# Designing against an exposed tryptophan: a minibinder walkthrough

W22 is the residue to notice first on this target. It is a tryptophan on a helix, open enough for a binder to lean on, and few side chains offer so much flat, greasy surface. Near it are F42 and M43, also greasy, and the acidic pair E39 and D41. Farther along, R122 and R123 bring positive charge. A good partner has to satisfy all three characters at once.

The target is an AAA family ATPase from Actinomycetes, and the sequence shown may be only one domain of it. Proteins of this family use ATP to drive mechanical work.

Target sequence: MTACALMLIGGGSGVGKTTVAWEVSVLLKERSTAHCLIEGDFMDQIHPAPADDPQRAAITERNTAAVWANYAALGQRRLIYTNTMSILDGPMIRRAMGGGEIHTTHVLLTAEESTVRARLARREIGSQLAPHIASSLRNARLLDRDAPTGTVRVPTDDRPVREIAHDVLRAAGW

The binder is a 76-residue minibinder. Its helix 1 and helix 3 cover the site, and a loop at its C-terminal end reaches toward the target's G14 and R123.

Starting design: QSAYDEDLSNLVVALHARQQEFKQELRDQGFPFDGDGRLSPEEFRRRARDAFAPFDNAELVENFVNVLLRQYTGYR

Predicted structure:
Amino acid sequence: MTACALMLIGGGSGVGKTTVAWEVSVLLKERSTAHCLIEGDFMDQIHPAPADDPQRAAITERNTAAVWANYAALGQRRLIYTNTMSILDGPMIRRAMGGGEIHTTHVLLTAEESTVRARLARREIGSQLAPHIASSLRNARLLDRDAPTGTVRVPTDDRPVREIAHDVLRAAGW
Amino acid sequence: QSAYDEDLSNLVVALHARQQEFKQELRDQGFPFDGDGRLSPEEFRRRARDAFAPFDNAELVENFVNVLLRQYTGYR
């Protein structure tokens, strides 16, 4: 059996993707459950985008495959992948993992608009705050609209991160 | 060329692993990534650059530092 499991964690800026994914990993470590984490924001850090890959999809897939190959060579079979749009990227991530039987869980982290505004405003000063809030809310609407069937929505407002991470793990059945 | 592409992927693999270690080190020191922001952006950048000092690609290192700072100062 070479079946793999993939957990995609997505959501707009301000929902806590990095913090939640880290806590999910902490809970898995406490359970001695083997896993690995790839953070999508590090997979496409190139400027300008390649002329033949303006959306950075090919470079993301290739770098993700390279990171995954190292983990898979060590026997890892459970991958947590995070990115704002990750729940829409399942086919690309599964190709990066080499295809085959991959049980995929889609998790969409959510937060109310007021929570997003408060979280983003906490550390941002100046003219960039309003565009960042608008972008985050736009992405949240797009993700809610286009989420794959069976996507589990996990609210993050006013909840301890550990409780949120438990909900994410329950959705994946890990 | 082909060798360049392989070198880039190898560097991304190593930097991705290093940034996870760096984040664990910061959490162990009491600086959570959605916490109170006890490190100024300037001090955070300094620590992140130090973590990446062995890597010989200044542009990619700075891109990674910028991603880390966004994670530290916001909920990603």

All structures and outcomes here were computed by a structure prediction model, and no experiment has confirmed them. Each variant was built on the current lead, which changed only when a variant was predicted to do better.

## 1. F33G, T73I and R76D

F33, in a binder loop, only grazed the target's T19. T73, near the end of helix 3, packed against R123. R76, in the C-terminal loop, paired backbone to backbone with K17 and T18 and formed a salt bridge with D41.

Under this variant, interaction with the target was predicted to be essentially unaffected, so the lead stayed as it was. I73 still packed on R123, while G33 touched nothing consistently. D76 kept hydrogen bonds to T18 but sat near D41, a like charge. That the prediction held steady suggests the original salt bridge was not critical.

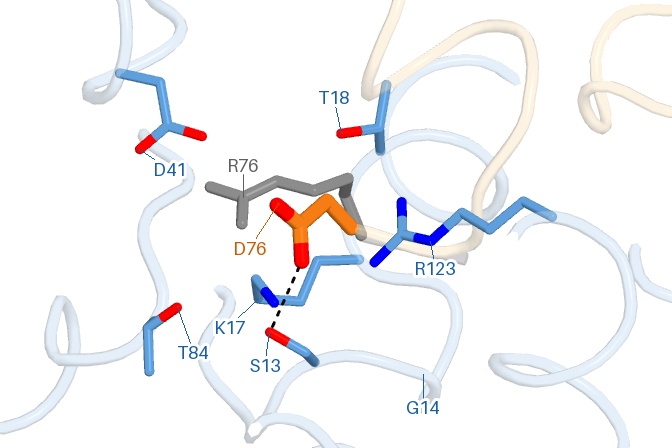
R76D in close-up, old side chain gray and new one orange, with target residues including K17, T18 and D41 in blue. Only one of the repeated predictions is pictured each time, with dashes for its possible hydrogen bonds; the text follows the consensus of the predictions, so the two can differ.

## 2. F64G, T73V and Y75R

F64, on helix 3, packed against the target's F42 and Q45. T73 packed on R123. Y75, in the C-terminal loop, paired with the backbone of G14 and packed on G14, G16 and R119.

The variant was evaluated for its effect on binding, and the computed call was strongly unfavorable. The lead was kept. V73 held on to R123, but G64 left only a faint contact with F42, and R75 had only a faint one with R123. Glycine has no side chain to offer a greasy neighbor, so F64G probably contributed, though the three mutations came together.

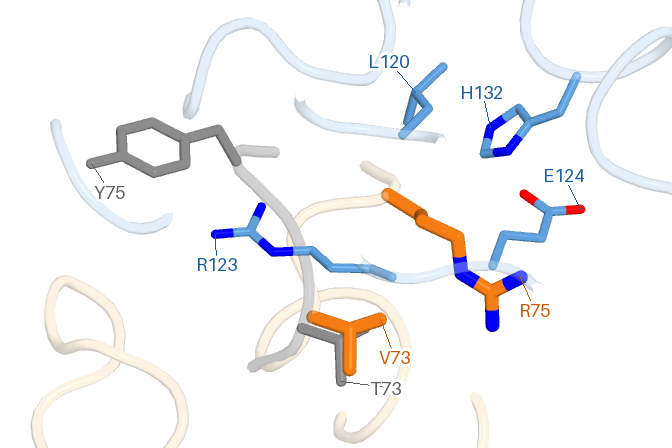
Y75R and T73V in close-up, with the target's L120, R123, E124 and H132; the old binder is laid onto the new pose.

## 3. D5S and Y75R

This variant tried Y75R again without the change at F64. Y75 had the same G14, G16 and R119 contacts as before, and D5, in an N-terminal loop, lightly touched the target's R62.

With these two mutations introduced, the model predicted looser binding, a plain loss but a smaller one than in the previous variant. The lead did not change. S5 still brushed R62. R75 now formed a salt bridge with E124 and packed on H132, yet that did not rescue the prediction. A likely cost is placing a positive charge in a neighborhood that already holds the target's R119 and R123.

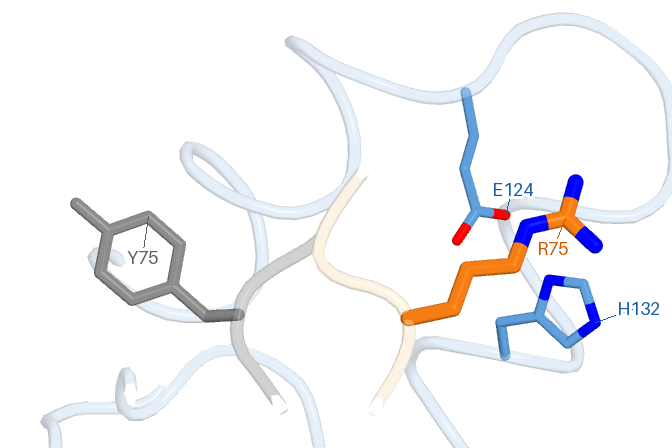
Y75R in close-up, with the target's E124 and H132; the old binder is laid onto the new pose.

## 4. Q20Y, Q24L and N63Q

Q20, on helix 1, used its side chain to hydrogen-bond the backbone of the target's L37. Q24, one turn along, packed on W22. The binder's N63, on helix 3, packed on Q45.

In this variant, recognition of the target was predicted to be far poorer than in the current lead, which stayed in place. L24 still packed on W22 and Q63 on Q45. Y20, however, swapped the L37 bond for one to K29, and Q19 lost its bond to E39. Tyrosine is much bulkier than glutamine, so crowding at position 20 is one possible reason, but the variant does not isolate it.

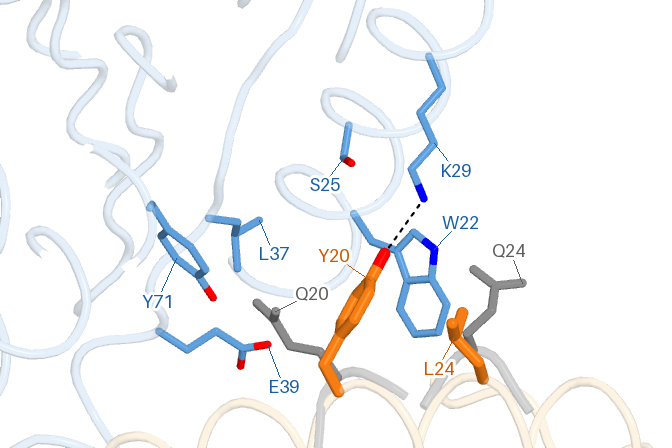
Q20Y and Q24L in close-up, with target residues including W22, K29, L37 and E39.

## 5. H16K and R76Y

H16 sat mid-helix 1 among the target's I38, F42 and M43, and its side chain also hydrogen-bonded the backbone of E39. R76 had its backbone pairing with K17 and T18 and its salt bridge to D41.

Set against the current lead, this variant was predicted to be a much weaker binder, and it was not carried forward. The model gave no reliable placement for either new side chain, so contacts cannot explain the drop. Lysine's charge does seem a poor match for the greasy surroundings of H16.

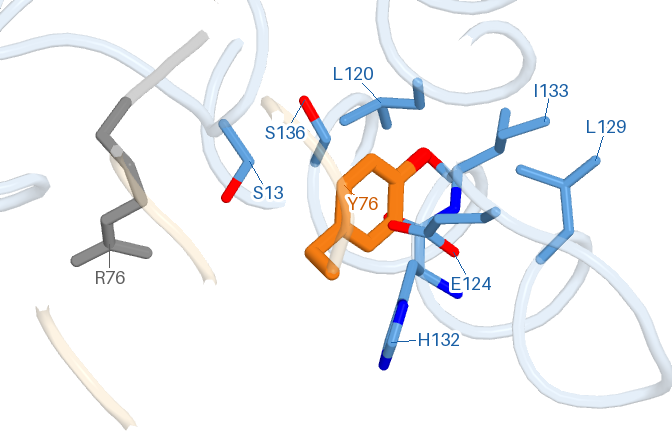
R76Y in close-up, laid onto the earlier design's pose, with target residues including S13, L120, E124 and H132.

## 6. V13N, Y75Q and R76N

V13, on helix 1, packed on the target's A66 and V67. Y75 and R76 held their usual places in the C-terminal loop, the first around G14 and R119, the second at K17, T18 and D41.

The thing to know about this variant is that it was predicted to leave the interaction with the target about as it was. The lead remained. N13 kept its packing on the target's V67 and added a hydrogen bond to N70. Q75 reached H132 through its backbone, and N76 bonded to T18 and G14. These new polar contacts may have offset what was lost.

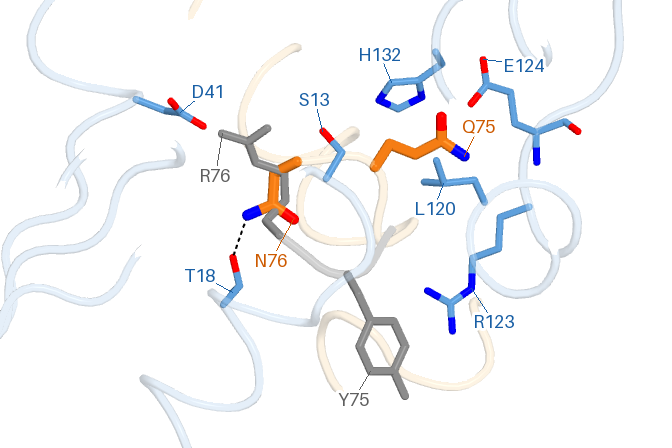
Y75Q and R76N in close-up, with target residues including T18, D41, R123 and H132; the old binder is laid onto the new pose.

## 7. L60M, R70Y and R76Q

L60, on helix 3, packed on Q45. R70, farther along that helix, came only loosely near D41. R76 again contributed its backbone pairing and the D41 salt bridge.

Under this variant, interaction with the target was predicted to be largely unaffected, and the lead carried on. M60 still packed on Q45. Y70 gained hydrogen bonds to S13 and H132 and packed on H132, while Q76 kept only a backbone pairing with G16. Tyrosine's ring and hydroxyl may have made up for the lost charge pairing.

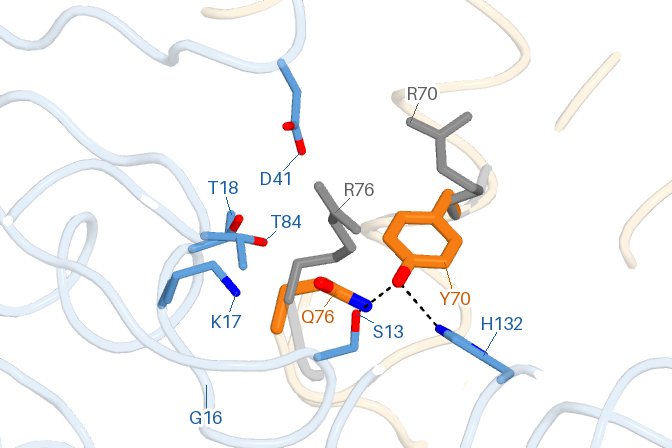
R76Q and R70Y in close-up, with target residues including S13, G16, D41 and H132.

## 8. V13A, N63R and T73L

Three familiar positions changed: V13, packed on the target's A66 and V67; the binder's N63, packed on Q45; and T73, packed on R123.

The variant was evaluated for its effect on binding, and the computed call was favorable. It became the current lead, carrying all three mutations. A13 kept both of its neighbors despite being smaller. R63 packed on H47 as well as Q45, and L73 added a backbone hydrogen bond to R123. Y75 shifted away from G14 and R119 toward L120. The longer R63 and greasier L73 may both have helped, but nothing here separates them.

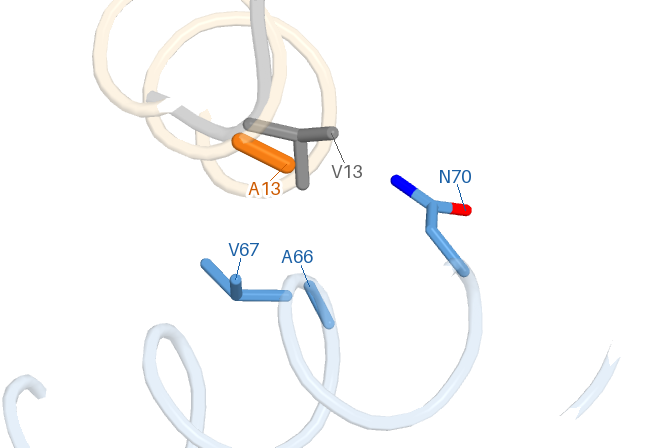
V13A in close-up, with the target's A66, V67 and N70.

## 9. A3I and S9D

A3, in the N-terminal loop, packed on P50. S9, near the start of helix 1, hydrogen-bonded the target's R62 and N63.

With these mutations introduced, the model predicted much looser binding, and the lead was unchanged. Neither new side chain could be placed with any certainty. An acid at position 9 might have been expected to suit R62, so the contacts leave this result unexplained.

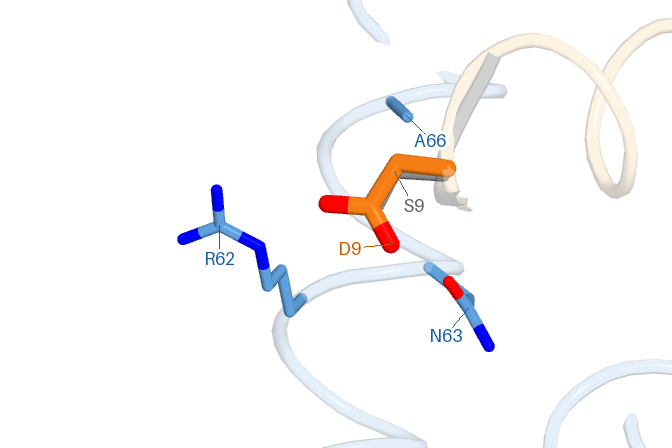
S9D in close-up, laid onto the earlier design's pose, with the target's R62, N63 and A66.

## 10. R63L and L73E

Both positions had changed in the current lead. R63 packed on Q45 and H47; L73 packed on R123 and hydrogen-bonded it through its backbone.

In this variant, recognition of the target was predicted to be far poorer than in the current lead, which was retained. L63 still packed, now on Q45 and I46. E73 barely met R123, although opposite charges should attract. Losing the greasy leucine is a possible cause, but the contacts do not account for so large a drop.

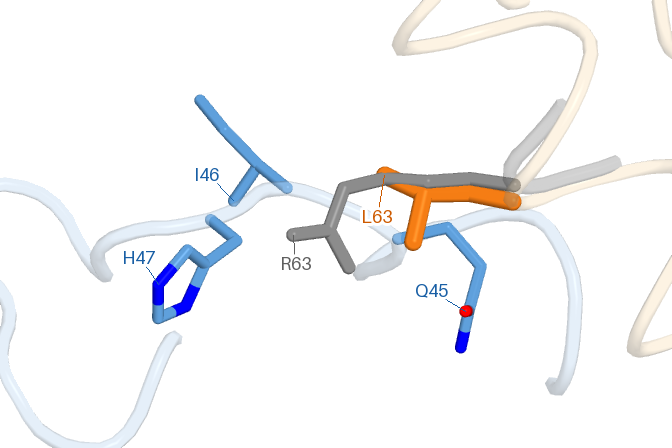
R63L in close-up, with the target's Q45, I46 and H47.

## 11. Q20L, R27V and L68F

Q20 now hydrogen-bonded both the backbone of L37 and the target's Y71. R27, at the far end of helix 1, packed on W22, and L68, on helix 3, packed on F42.

Set against the current lead, this variant was predicted to be a much weaker binder, so it was dropped. V27 still packed on W22. L20 made only faint contacts, and F68 touched F42 less firmly than leucine had. The extra bulk of phenylalanine may have fitted poorly there, though three mutations share the result.

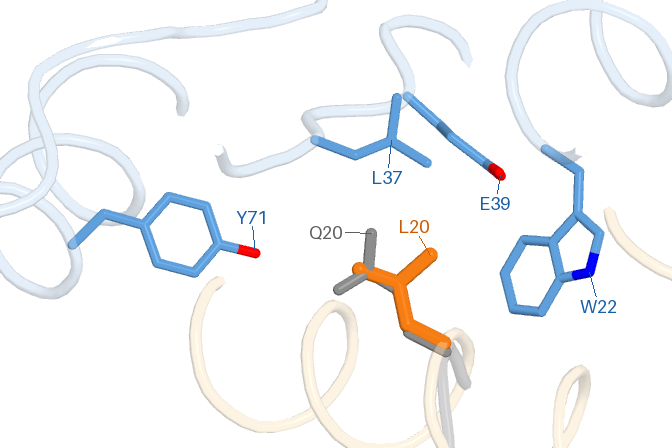
Q20L in close-up, with the target's W22, L37, E39 and Y71.

## 12. Y4F, R63A and V67L

Y4, in the N-terminal loop, packed among P50, D53, A58, I59 and R62 and hydrogen-bonded D53. R63 packed on Q45 and H47. The binder's V67, on helix 3, packed on F42 and Q45.

The thing to know about this variant is that it was predicted to weaken the interaction with the target, clearly but not drastically. The lead stood. L67 kept its neighbors and added D41, but A63 hardly met Q45 and F4 found no lasting partner. Phenylalanine lacks the hydroxyl that tyrosine could offer D53, which may be part of the loss.

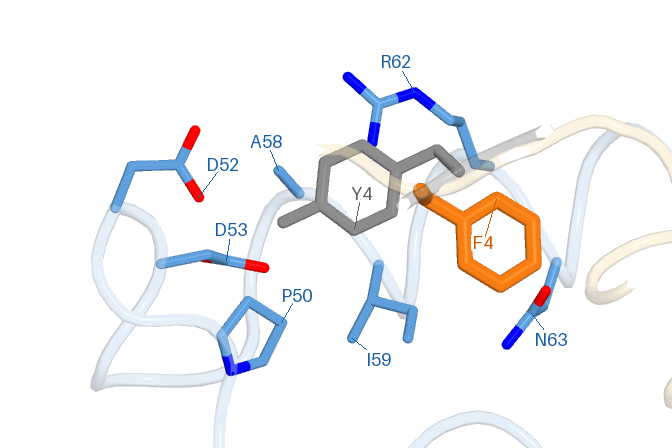
Y4F in close-up, with target residues including P50, D53, A58 and R62.

## 13. G37L and Y75L

G37, in a binder loop, had no consistent contact with the target. Y75 packed on L120, R123 and H132.

Under this variant, interaction with the target was predicted to be favored, and both mutations entered the current lead. L37 packed on R123. L75 packed on L120, R123 and E124, with a backbone hydrogen bond to H132. Nearby, the binder's D34 formed a salt bridge with R123. Two added leucines probably gave the loops more greasy surface to bury, but their shares cannot be told apart.

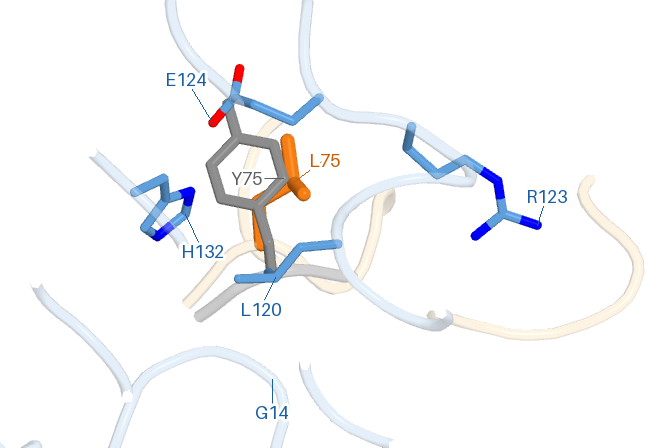
Y75L in close-up, with target residues including L120, R123, E124 and H132.

## 14. K23Y and L75Y

K23, on helix 1, packed on W22 and formed a salt bridge with E39. L75 had the contacts just described, and L75Y returned that position to its original tyrosine.

The variant was evaluated for its effect on binding, and the computed call was strongly unfavorable. The lead held. Y23 still packed on W22 but could no longer pair with E39, and Y75 moved to R119. Losing lysine's positive charge opposite an acid is a reasonable suspect.

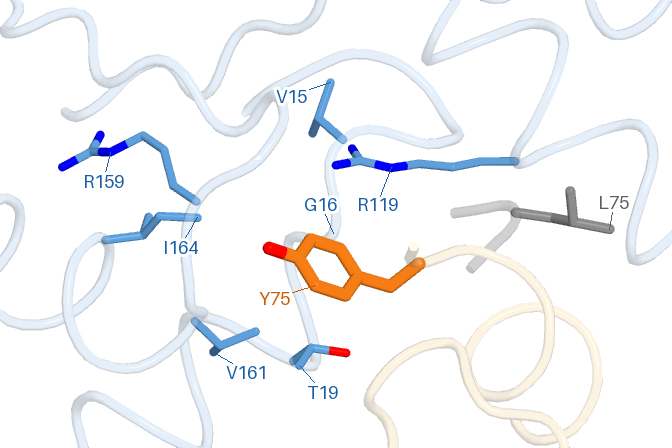
L75Y in close-up, with target residues including G16, T19 and R119; the old binder is laid onto the new pose.

## 15. Q19A, L37G and L75R

Q19, on helix 1, hydrogen-bonded E39 and packed on F42. L37 packed on R123, and L75 on L120, R123 and E124.

With these mutations introduced, the model predicted looser binding, a plain loss, and the lead was kept. A19 still packed on F42 without the bond to E39. Neither G37 nor R75 kept a steady partner, and the D34 salt bridge with R123 disappeared. Giving up greasy surface in both loops likely hurt, and arginine at 75 again brought positive charge close to R123.

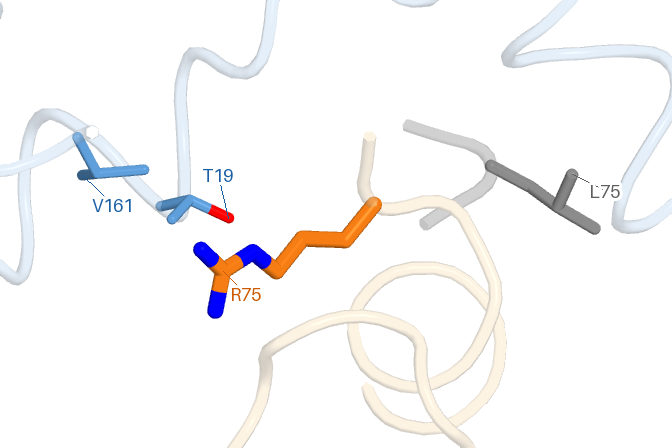
L75R in close-up, with the target's T19 and V161; the old binder is laid onto the new pose.

## 16. L60F and Q71D

L60 packed on Q45. Q71, late in helix 3, hydrogen-bonded T18 and E39 and packed on T18 and F42.

In this variant, recognition of the target was predicted to be far poorer than in the current lead, which went forward unchanged. F60 kept its place on Q45. D71 held on to T18 but lost F42 and now faced E39 with a matching negative charge. That repulsion is the likeliest reason.

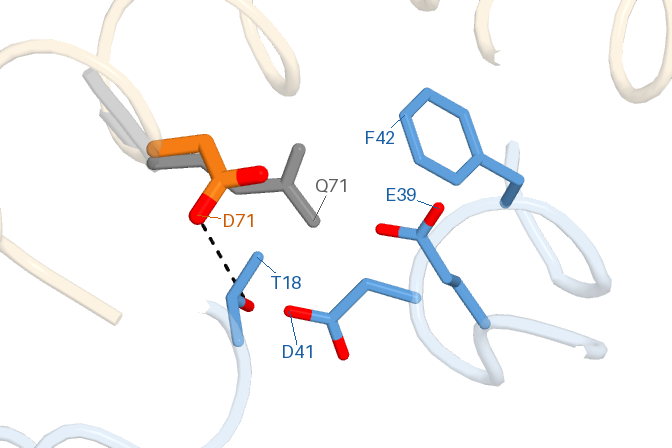
Q71D in close-up, with the target's T18, E39, D41 and F42.

## 17. D5S and Q20M

D5 had no steady contact in the current lead. Q20 hydrogen-bonded the backbone of L37 and the target's Y71.

Set against the current lead, this variant was predicted to be an equivalent binder, so nothing was carried forward. S5 brushed R62. M20 gave up both hydrogen bonds but packed on L37, and greasy contact may have paid for the lost polar ones.

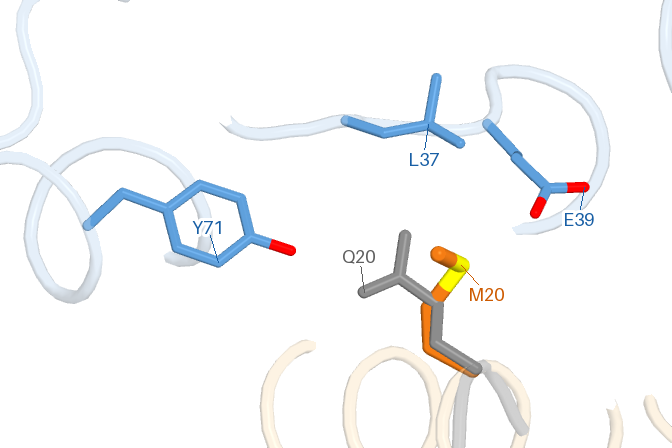
Q20M in close-up, with the target's L37, E39 and Y71.

## 18. L73Q, G74V and L75D

These three neighbors run from the end of helix 3 into the C-terminal loop. L73 gripped R123, G74 lightly touched G14 and L120, and L75 packed on L120, R123 and E124.

The thing to know about this variant is that it was predicted to weaken the interaction with the target severely, leaving the lead in place. None of the new side chains had a dependable position. Replacing two greasy leucines with polar or charged residues probably cost contact, though G74V may have mattered too.

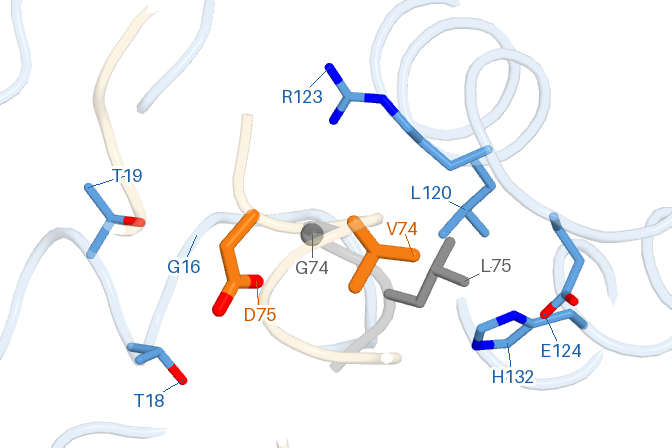
L75D and G74V in close-up, laid onto the earlier design's pose, with target residues including L120, R123, E124 and H132.

## The final design

The best design by prediction was the variant with G37L and Y75L, built on V13A, N63R and T73L. It was predicted to bind better than the starting design, and its interface was modelled with confidence.

Final design: QSAYDEDLSNLVAALHARQQEFKQELRDQGFPFDGDLRLSPEEFRRRARDAFAPFDNAELVERFVNVLLRQYLGLR

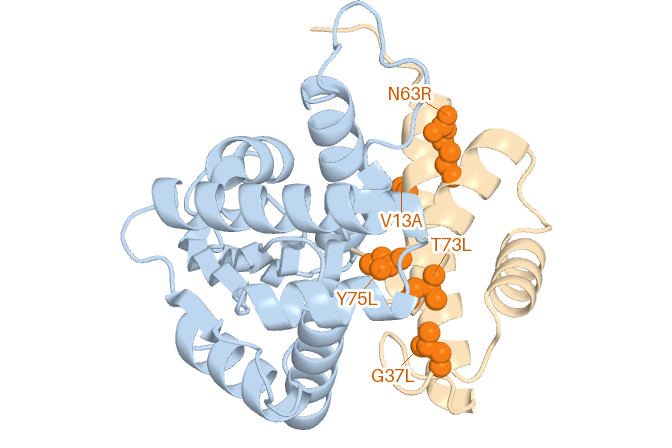
The whole final complex, target pale blue and binder pale orange, with side chains that differ from the start as orange spheres.

## What this target wants from a binder

The predictions favor a greasy face on helix 3, with F64, V67 and L68 against the target's F42. Removing F64 came with a large predicted loss, and altering L68 or V67 never accompanied a gain, though always in company with other mutations.

Around E39, they favor side chains that are positive or neutral and polar: K23, Q19 and Q71. A negative charge at 71 is best avoided. H16 suits its mostly greasy pocket, and lysine there looks risky. Position 20 seems to tolerate methionine, but not clearly leucine or tyrosine.

Near R123, the predictions favor leucine at 37, 73 and 75. Arginine at 75 was in a losing variant each time, and acidic or polar replacements at 73 did badly in combination. At 63, arginine was the only replacement found in a gain. Position 13 accepts a small alanine, and Y4 is worth keeping for its contacts around D53.

Position 76 looks forgiving: aspartate, asparagine and glutamine all passed without a predicted loss in the early design, so its salt bridge with D41 appears helpful at most.